Biochemist: The target is a cupin domain protein from Candidatus Methanofastidiosa: MPFKNLKDIEEKVIYPGYKAKFIHSENITLAHWTIEEGSSFPEHFHENEQILSVLEGKLELRIGDKTKILKQGEAAIIPPYIAHSGKAIKKTNAIDVFYPLRRDYF

The starting binder is this nanobody, numbered sequentially along the chain: EVQLVESGGGLVQPGGSLRLSCVGSGRFLGIRGMGWYRQAPGQEPEFLARISASGRTTYADSVKGRFTISRDLAKSTVYLQMDYLKPEDTAVYYCNAEGIFAPDEAWGQGTQVTVSS

Computed backbone of the complex, before any changes:
Amino acid sequence: MPFKNLKDIEEKVIYPGYKAKFIHSENITLAHWTIEEGSSFPEHFHENEQILSVLEGKLELRIGDKTKILKQGEAAIIPPYIAHSGKAIKKTNAIDVFYPLRRDYF
Amino acid sequence: EVQLVESGGGLVQPGGSLRLSCVGSGRFLGIRGMGWYRQAPGQEPEFLARISASGRTTYADSVKGRFTISRDLAKSTVYLQMDYLKPEDTAVYYCNAEGIFAPDEAWGQGTQVTVSS
């Protein structure tokens, strides 16, 4: 079924304060994040290229040696294997896109 | 699901050097860091060295100055350079990879290092 409705998708807790609904295509994972204020995501890397787009709130994102607080309408590109971490300054809604699929989120 | 295989162990004389390699295969999905441990018979595993996702290194006091951890992400490999080896360094050496999600800790099967004259 090519059409998806987020209300029909199970929300998963990925890390304390980090919840998402996932849509997986043949090659791409899309995540709709709800992130609680003050929640940190640990520094890590993965093989996937990632684009993170903030829809609402404020998310501090460190990518390699660069850090920025992203707000509504701002986005970041995280290349494969580059270490990154995050902290929600405010409750945040964001979209992540991953290529290839994030099979660990299935 | 990263899978790890250690190599480079063997017999070496006291004062000698060895370089251990840990080759990863499979998928690197959310790696927080990688490291080396060792275990002698009848003893608990001993932490030796860790390299974080960003490349920061940490060493146990027992090996600081003698052992160096490094990595080559293009080859999916983590190394342990061991210098000035002593008989008490005799053990099975294991590498591991730390994931974000429990229980995402991967371990190799180990490589034997024996320091004897």
């Amino acid at each position: 079924m090519p059409f998806k409705n987020l209300k029909d998708i199970e929300e998963k807790v990925i890390y304390p304060g980090y919840k998402a609904k996932f849509i997986h295509s043949e090659n791409i994972t899309l995540a709709h994040w709800t992130i609680e204020e003050g929640s940190s995501f640990p520094e890590h890397f993965h093989e996937n290229e990632q684009i993170l787009s903030v829809l609402e709130g404020k998310l501090e994102l460190r990518i390699g040696d660069k850090t920025k607080i992203l707000k509504q309408g701002e986005a970041a590109i995280i290349p494969p294997y580059i270490a990154h971490s995050g902290k929600a300054i405010k409750k945040t809604n964001a979209i992540d896109v991953f290529y290839p699929l994030r099979r660990d989120y299935f | 699901e990263v899978q790890l295989v250690e190599s480079g162990g063997g017999l070496v004389q006291p004062g000698g050097s060895l370089r251990l390699s840990c080759v990863g295969s499979g998928r690197f999905l959310g790696i927080r860091g990688m490291g080396w441990y060792r275990q002698a018979p009848g003893q608990e595993p001993e932490f030796l060295a860790r390299i974080s996702a960003s490349g920061r290194t940490t060493y146990a006091d027992s090996v600081k100055g003698r052992f160096t951890i490094s990595r080559d992400l293009a080859k999916s490999t983590v190394y342990l350079q061991m210098d000035y080896l002593k008989p008490e360094d005799t053990a099975v050496y294991y590498c591991n990879a730390e994931g974000i999600f429990a229980p995402d800790e991967a371990w190799g099967q180990g490589t034997q290092v024996t320091v004897s004259s």

Structural biologist: All the structures and outcomes here are computed, with each effect inferred by comparing predicted interfaces rather than measured.

Biochemist: Before I put the binder replacements Arg32 to Asp and Arg56 to His on the order sheet, do they hurt binding?

Structural biologist: Yes, predicted binding suffers badly. Arg32 in CDR1 rests against target Pro42, while Arg56 in CDR2 has no steady contact. The variant cannot be placed reliably. Losing positive charge near the target's acidic Glu43 may matter, but neither replacement is isolated.

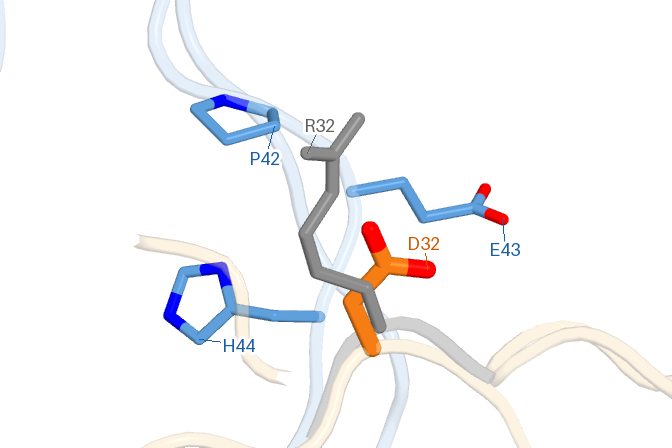
Arg32 to Asp, overlaid on the earlier pose near Pro42, Glu43 and His44, with the old side chain gray, the new one orange and target residues blue. Here and below, any dashes link polar atoms that lie close in one sampled model; the text counts only contacts that most of the models share.

Biochemist: Is binding gained or reduced with Phe28 to His?

Structural biologist: Greatly reduced, in the prediction. This CDR1 phenylalanine lies against target Tyr81, and its backbone hydrogen-bonds to that of Glu47. A smaller, more polar ring may supply less nonpolar contact, and no convincing pose emerges.

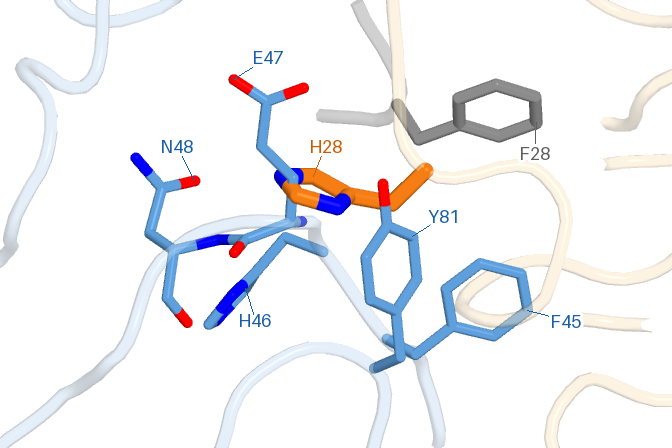
Phe28 to His, overlaid on the earlier pose near target Glu47 and Tyr81.

Biochemist: Could Ile100 to Phe give the binder a tighter hold?

Structural biologist: No, a far looser predicted hold. Ile100 in CDR3 nestles against target Tyr15, Phe41 and His44. With phenylalanine the placement becomes uncertain, perhaps because a broad, rigid ring fits poorly among those rings.

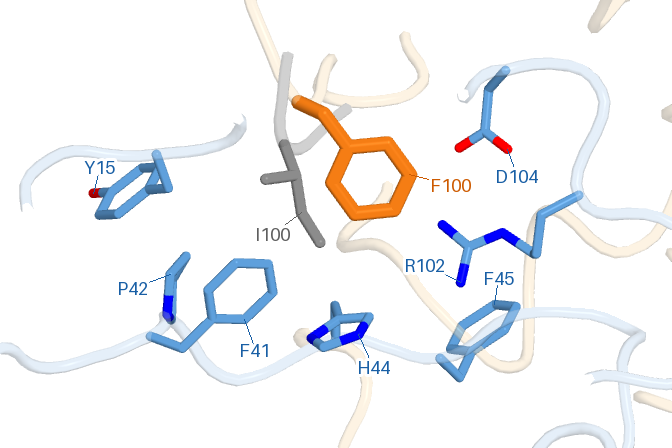
Ile100 to Phe, overlaid on the earlier pose near target Tyr15, Phe41 and His44.

Biochemist: Tag the variant combining Phe28 to His, Leu29 to Asn and Phe101 to Tyr: better, worse or tie.

Structural biologist: A predicted tie, so the starting design stays. His28 loses the Tyr81 contact and only grazes target Glu47 and Asp104, while Asn29 meets Asp104 as leucine does. In CDR3, Phe101 touches target Ile14, whereas Tyr101 also reaches Tyr15 and Pro16 and hydrogen-bonds to the backbone of Ile14 and Tyr15. Those additions may offset His28, which is so costly alone.

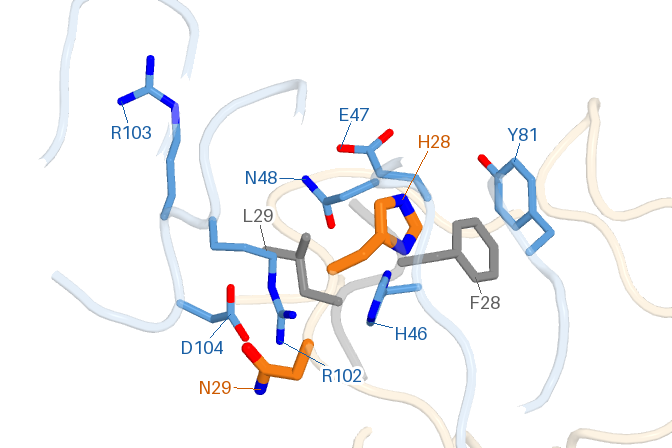
Leu29 to Asn and Phe28 to His, near target Glu47, Tyr81 and Asp104.

Biochemist: Would ordering Phe28 to Pro, Arg56 to Ser and Phe101 to Pro cost us binding?

Structural biologist: Yes, a great deal, as modelled, and no dependable pose remains. The rings that meet target Tyr81 and Ile14 are gone. Proline also restricts the loops and lacks a backbone NH, which could disturb the pairing with Glu47. The blame cannot be divided among the replacements.

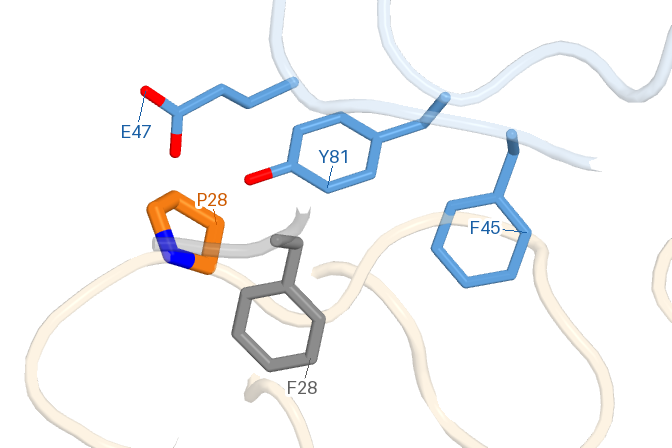
Phe28 to Pro, overlaid on the earlier pose near target Phe45, Glu47 and Tyr81.

Biochemist: Does Ile31 to Leu gain binding or reduce it?

Structural biologist: It sharply reduces predicted binding. Ile31 in CDR1 pairs its backbone with target Phe45 and leans on that residue too. The leucine variant has no well-defined placement. Isoleucine branches next to the backbone, which may support the extended shape this pairing needs.

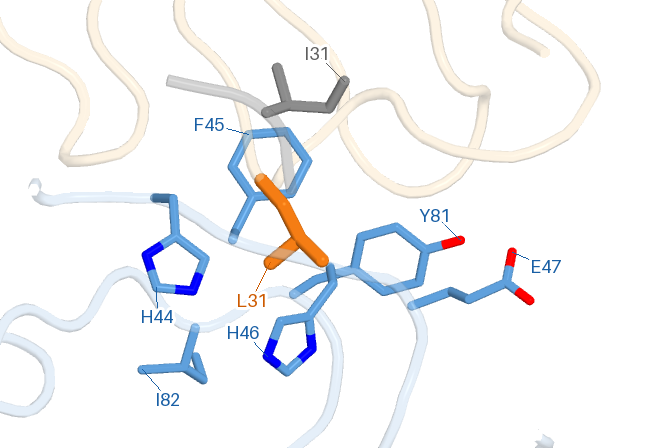
Ile31 to Leu, overlaid on the earlier pose near target His44, Phe45 and His46.

Biochemist: Might Arg27 to Glu tighten the hold?

Structural biologist: No, the computed hold is much looser. Arg27 in CDR1 sits against target Arg103, so reversing its charge looks attractive, yet the model finds no trustworthy pose. Target Glu47 is also nearby and could repel a glutamate.

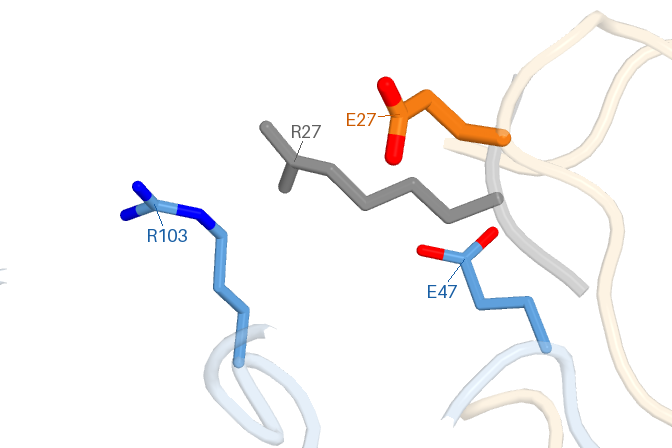
Arg27 to Glu, overlaid on the earlier pose near target Glu47 and Arg103.

Biochemist: Better, worse or tie for Phe101 to Glu?

Structural biologist: Far worse, by prediction, with the binder's position left unresolved. The ring touching target Ile14 gives way to a negative charge, probably a poor neighbor for that nonpolar side chain and for target Asp104.

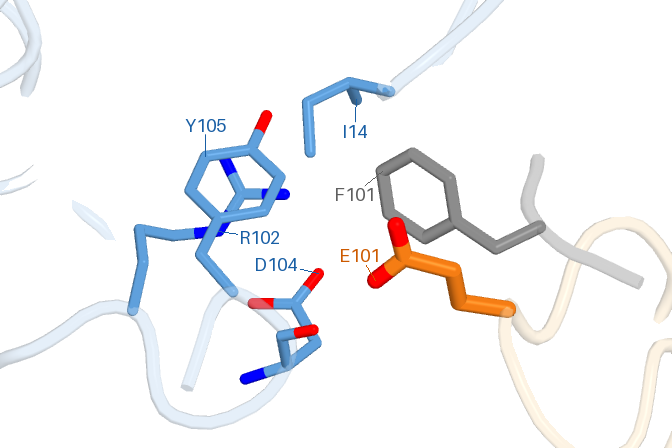
Phe101 to Glu, overlaid on the earlier pose near target Ile14 and Asp104.

Biochemist: Before I order Leu29 to Tyr, Met34 to Gln and Ile100 to Leu together, do they hurt binding?

Structural biologist: No, they are predicted to help, and this becomes the best design so far. Leu29 meets only target Asp104, but Tyr29 spreads across Arg102, Arg103 and Asp104. Gln34 in CDR1 brushes target Phe45, where methionine has no steady contact. Leu100 keeps only His44 of isoleucine's partners, and binder Arg27 shifts from Arg103 to the oppositely charged Glu47. Tyrosine's broader coverage is a plausible contributor, though nothing isolates it.

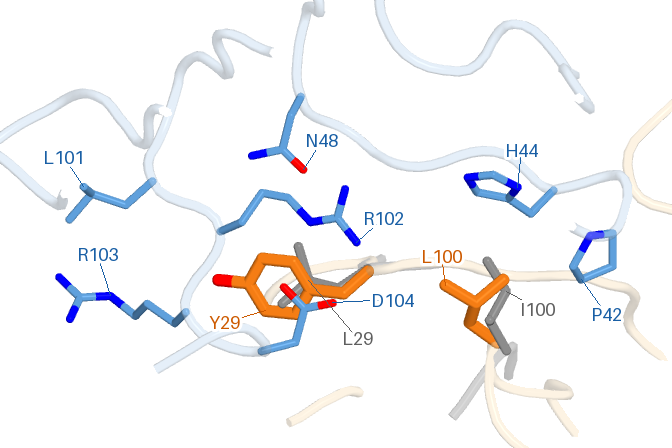
Leu29 to Tyr and Ile100 to Leu, near target His44, Arg102, Arg103 and Asp104.

Biochemist: On that new background, is binding gained or reduced with Tyr29 to Phe and Gly30 to Asp?

Structural biologist: Heavily reduced, the model says, and it cannot settle on a pose. Position 29 loses its hydroxyl beside the target's polar Arg102 to Asp104 stretch. Gly30, whose backbone pairs with target Phe45, acquires a charge in a closely fitted spot. Either could be responsible.

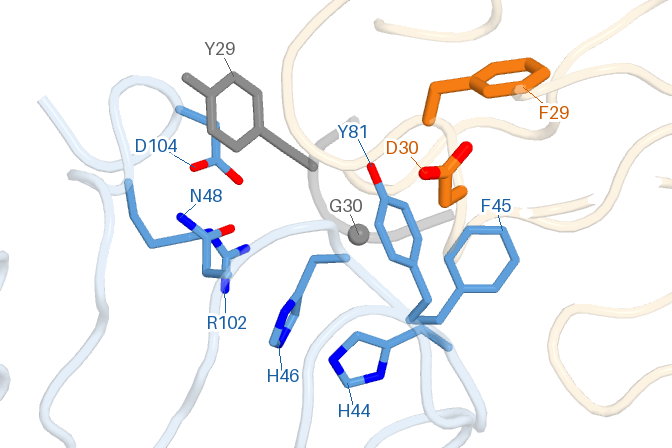
Tyr29 to Phe and Gly30 to Asp, overlaid on the earlier pose near target Phe45, Arg102 and Asp104.

Biochemist: Could Tyr29 to Phe with Leu100 to Ile give a tighter hold?

Structural biologist: No, a much looser one is expected, again without a reliable placement. Leu100 touches target His44, and isoleucine there merely restores the starting residue. Suspicion therefore falls on the missing tyrosine hydroxyl, but Phe29 has not appeared alone.

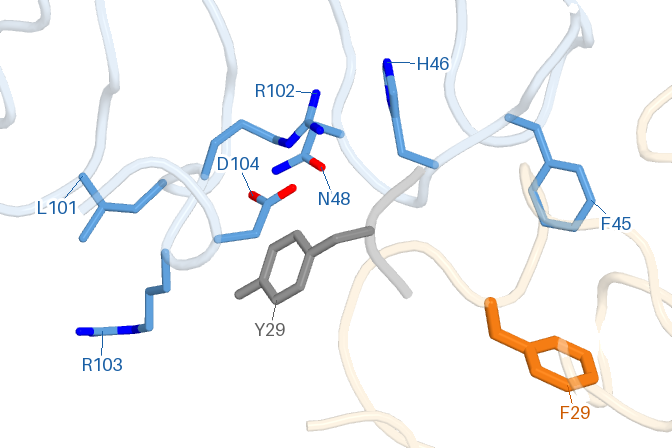
Tyr29 to Phe, overlaid on the earlier pose near target Arg102, Arg103 and Asp104.

Biochemist: How would you tag Phe28 to Leu, Tyr29 to Asp and Ser54 to Lys?

Structural biologist: Much worse in the prediction, with no credible pose. CDR1 loses the rings beside target Glu47 and the Arg102 to Asp104 stretch. In CDR2, the serine that hydrogen-bonds to target Glu43 is gone. Lysine's favorable charge evidently does not rescue the combination.

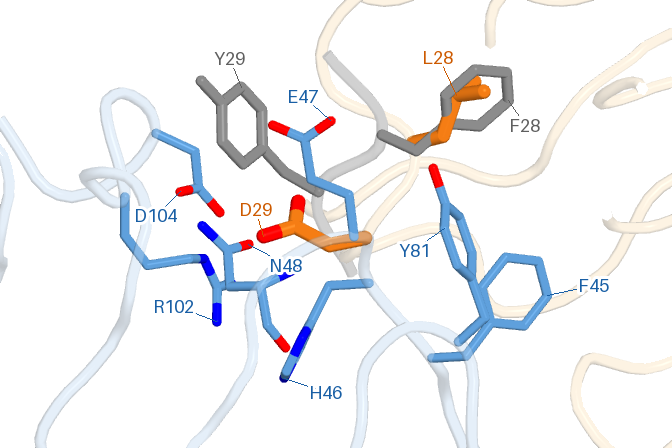
Tyr29 to Asp and Phe28 to Leu, overlaid on the earlier pose near target Glu47, Arg102 and Asp104.

Biochemist: If Ala53 to Tyr and Arg56 to Asn go on the order sheet, does binding suffer?

Structural biologist: Yes, severely, according to the model, which cannot position this variant with confidence. Ala53 in CDR2 fits against target Glu43, His44 and Phe45, where tyrosine may be too large. In the best design so far, Arg56 lies near target Arg62 but forms a salt bridge with Glu43, which neutral asparagine cannot do.

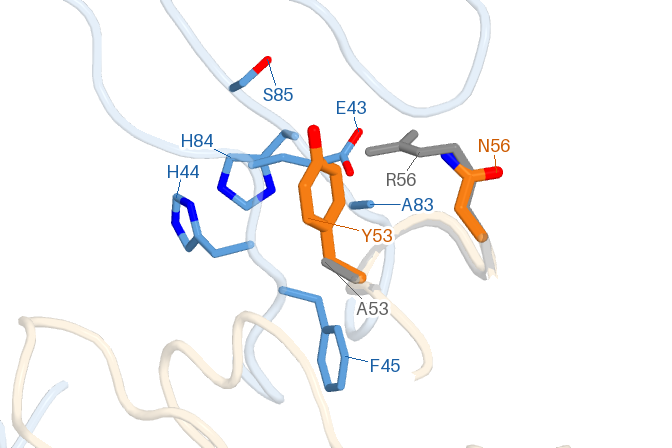
Ala53 to Tyr and Arg56 to Asn, overlaid on the earlier pose near target Glu43, His44 and Phe45.

Biochemist: Is binding gained or reduced with the binder's Glu105 to Asp?

Structural biologist: Gained, as computed, making this the best design so far. Neither side chain at this CDR3 position touches the target steadily, and binder Phe101 loses its contact with target Ile14. The contacts do not explain the improvement.

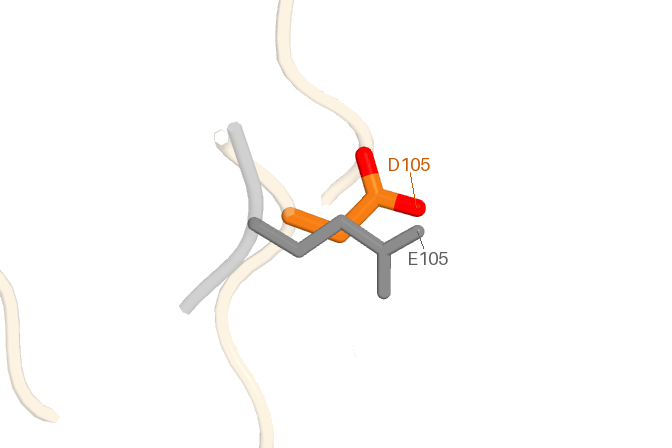
Glu105 to Asp, with no target residue close enough to draw.

Biochemist: Could Ala102 to Glu and Asp104 to Ser, both in the binder, tighten its hold?

Structural biologist: No, the predicted hold stays similar, so neither is kept. These CDR3 positions have no steady target contact before or after, which may explain their tolerance. Binder Phe101 regains target Ile14 without a clear benefit.

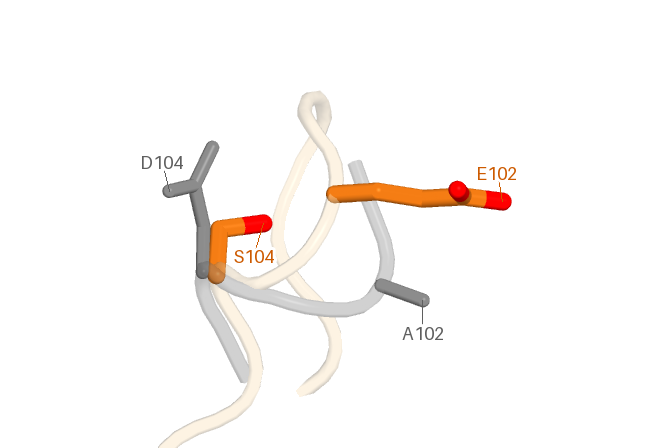
Ala102 to Glu and Asp104 to Ser, with the old binder overlaid on the new pose and no target residue close enough to draw.

Biochemist: Give me a tag for Arg32 to Thr with Phe101 to Leu.

Structural biologist: Worse, as modelled. The shorter Thr32 gives up arginine's contact with target Pro42 and only skims Glu43 and His44. Position 101 trades target Tyr15 for Ile14 and Tyr105. Binder Leu100 picks up Pro42 and Gly30 regains its backbone bond to Phe45, but these apparently fail to compensate.

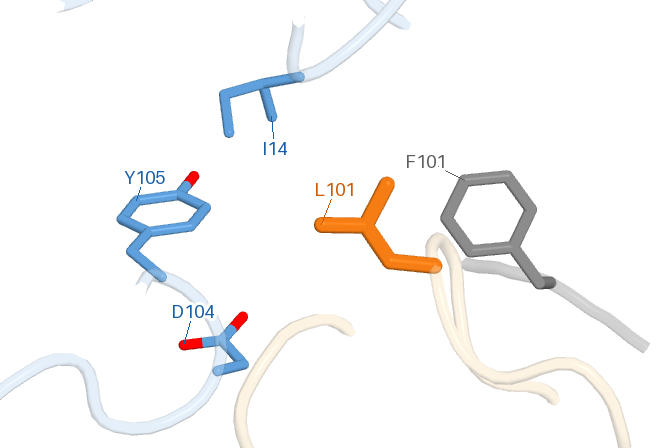
Phe101 to Leu, with the old binder overlaid on the new pose, near target Ile14, Asp104 and Tyr105.

Biochemist: Before I order Ile31 to Phe, does it hurt binding?

Structural biologist: Yes, predicted binding drops steeply. Phenylalanine keeps both the backbone hydrogen bond and the packing with target Phe45, so the contacts do not account for it. Together with the leucine result, it suggests that isoleucine's particular shape matters.

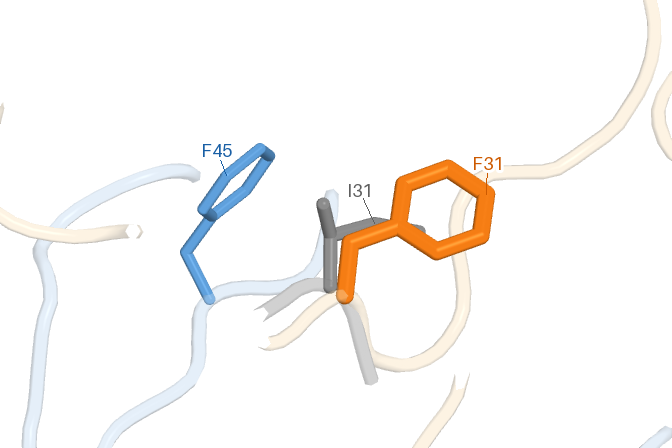
Ile31 to Phe, beside target Phe45.

Biochemist: Is binding gained or reduced with Gly30 to Leu and Phe101 to Asn?

Structural biologist: Gained, by a large predicted margin, and both are kept. Gly30 only brushes target His44, Phe45 and His46, whereas Leu30 presses against Phe41 and His44. Asn101 retains just a trace of phenylalanine's contact with target Tyr15. Meanwhile, binder Leu100 leaves His44 for Ile14, Tyr15 and Pro42. The leucines seem to share out this largely nonpolar surface, though neither replacement can take sole credit.

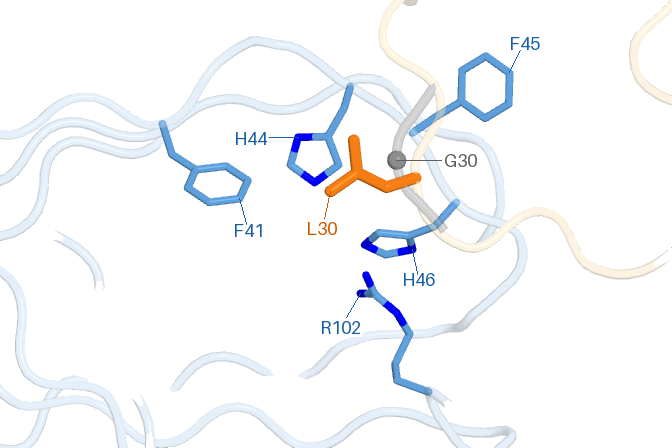
Gly30 to Leu, near target Phe41, His44, Phe45 and His46.

Biochemist: Which design comes out best overall?

Structural biologist: That last variant, which carries Tyr29, Leu30, Gln34, Leu100, Asn101 and Asp105. It is predicted to bind far better than the start, with a confidently modelled interface. Its sequence is: EVQLVESGGGLVQPGGSLRLSCVGSGRFYLIRGQGWYRQAPGQEPEFLARISASGRTTYADSVKGRFTISRDLAKSTVYLQMDYLKPEDTAVYYCNAEGLNAPDDAWGQGTQVTVSS

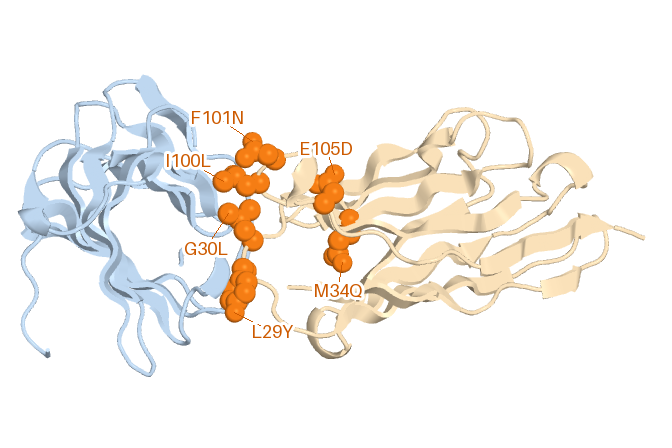
The whole final complex, with the target pale blue, the binder pale orange and side chains that differ from the start as orange spheres.

Biochemist: So what does this target want from a binder?

Structural biologist: The predictions favor a CDR1 that follows the target's Pro42 to Glu47 loop, with backbone hydrogen bonds from Phe28 to Glu47 and from Ile31 to Phe45. Phe28 also supplies a ring against Tyr81, and framework Leu73 joins Ile31 on Phe45. Arg27 offers a positive charge to Glu47, Tyr29 covers target Arg102 to Asp104, and Arg32 reaches Pro42.

They also favor leucines at binder positions 30 and 100, together covering target Ile14, Tyr15, Phe41, Pro42 and His44. In CDR2, small Ala53 fits close to the loop and Ser54 hydrogen-bonds to Glu43. Position 101 need not be aromatic, at least alongside Leu30, and aspartate is preferred at binder position 105 for no visible reason.

The clearest things to avoid are glutamate at binder position 27 or 101, leucine or phenylalanine at 31, phenylalanine at 100, and histidine alone at 28. Replacing Tyr29, Arg32, Ala53 or Arg56 also looks risky in the predictions, although that evidence comes only from combined replacements.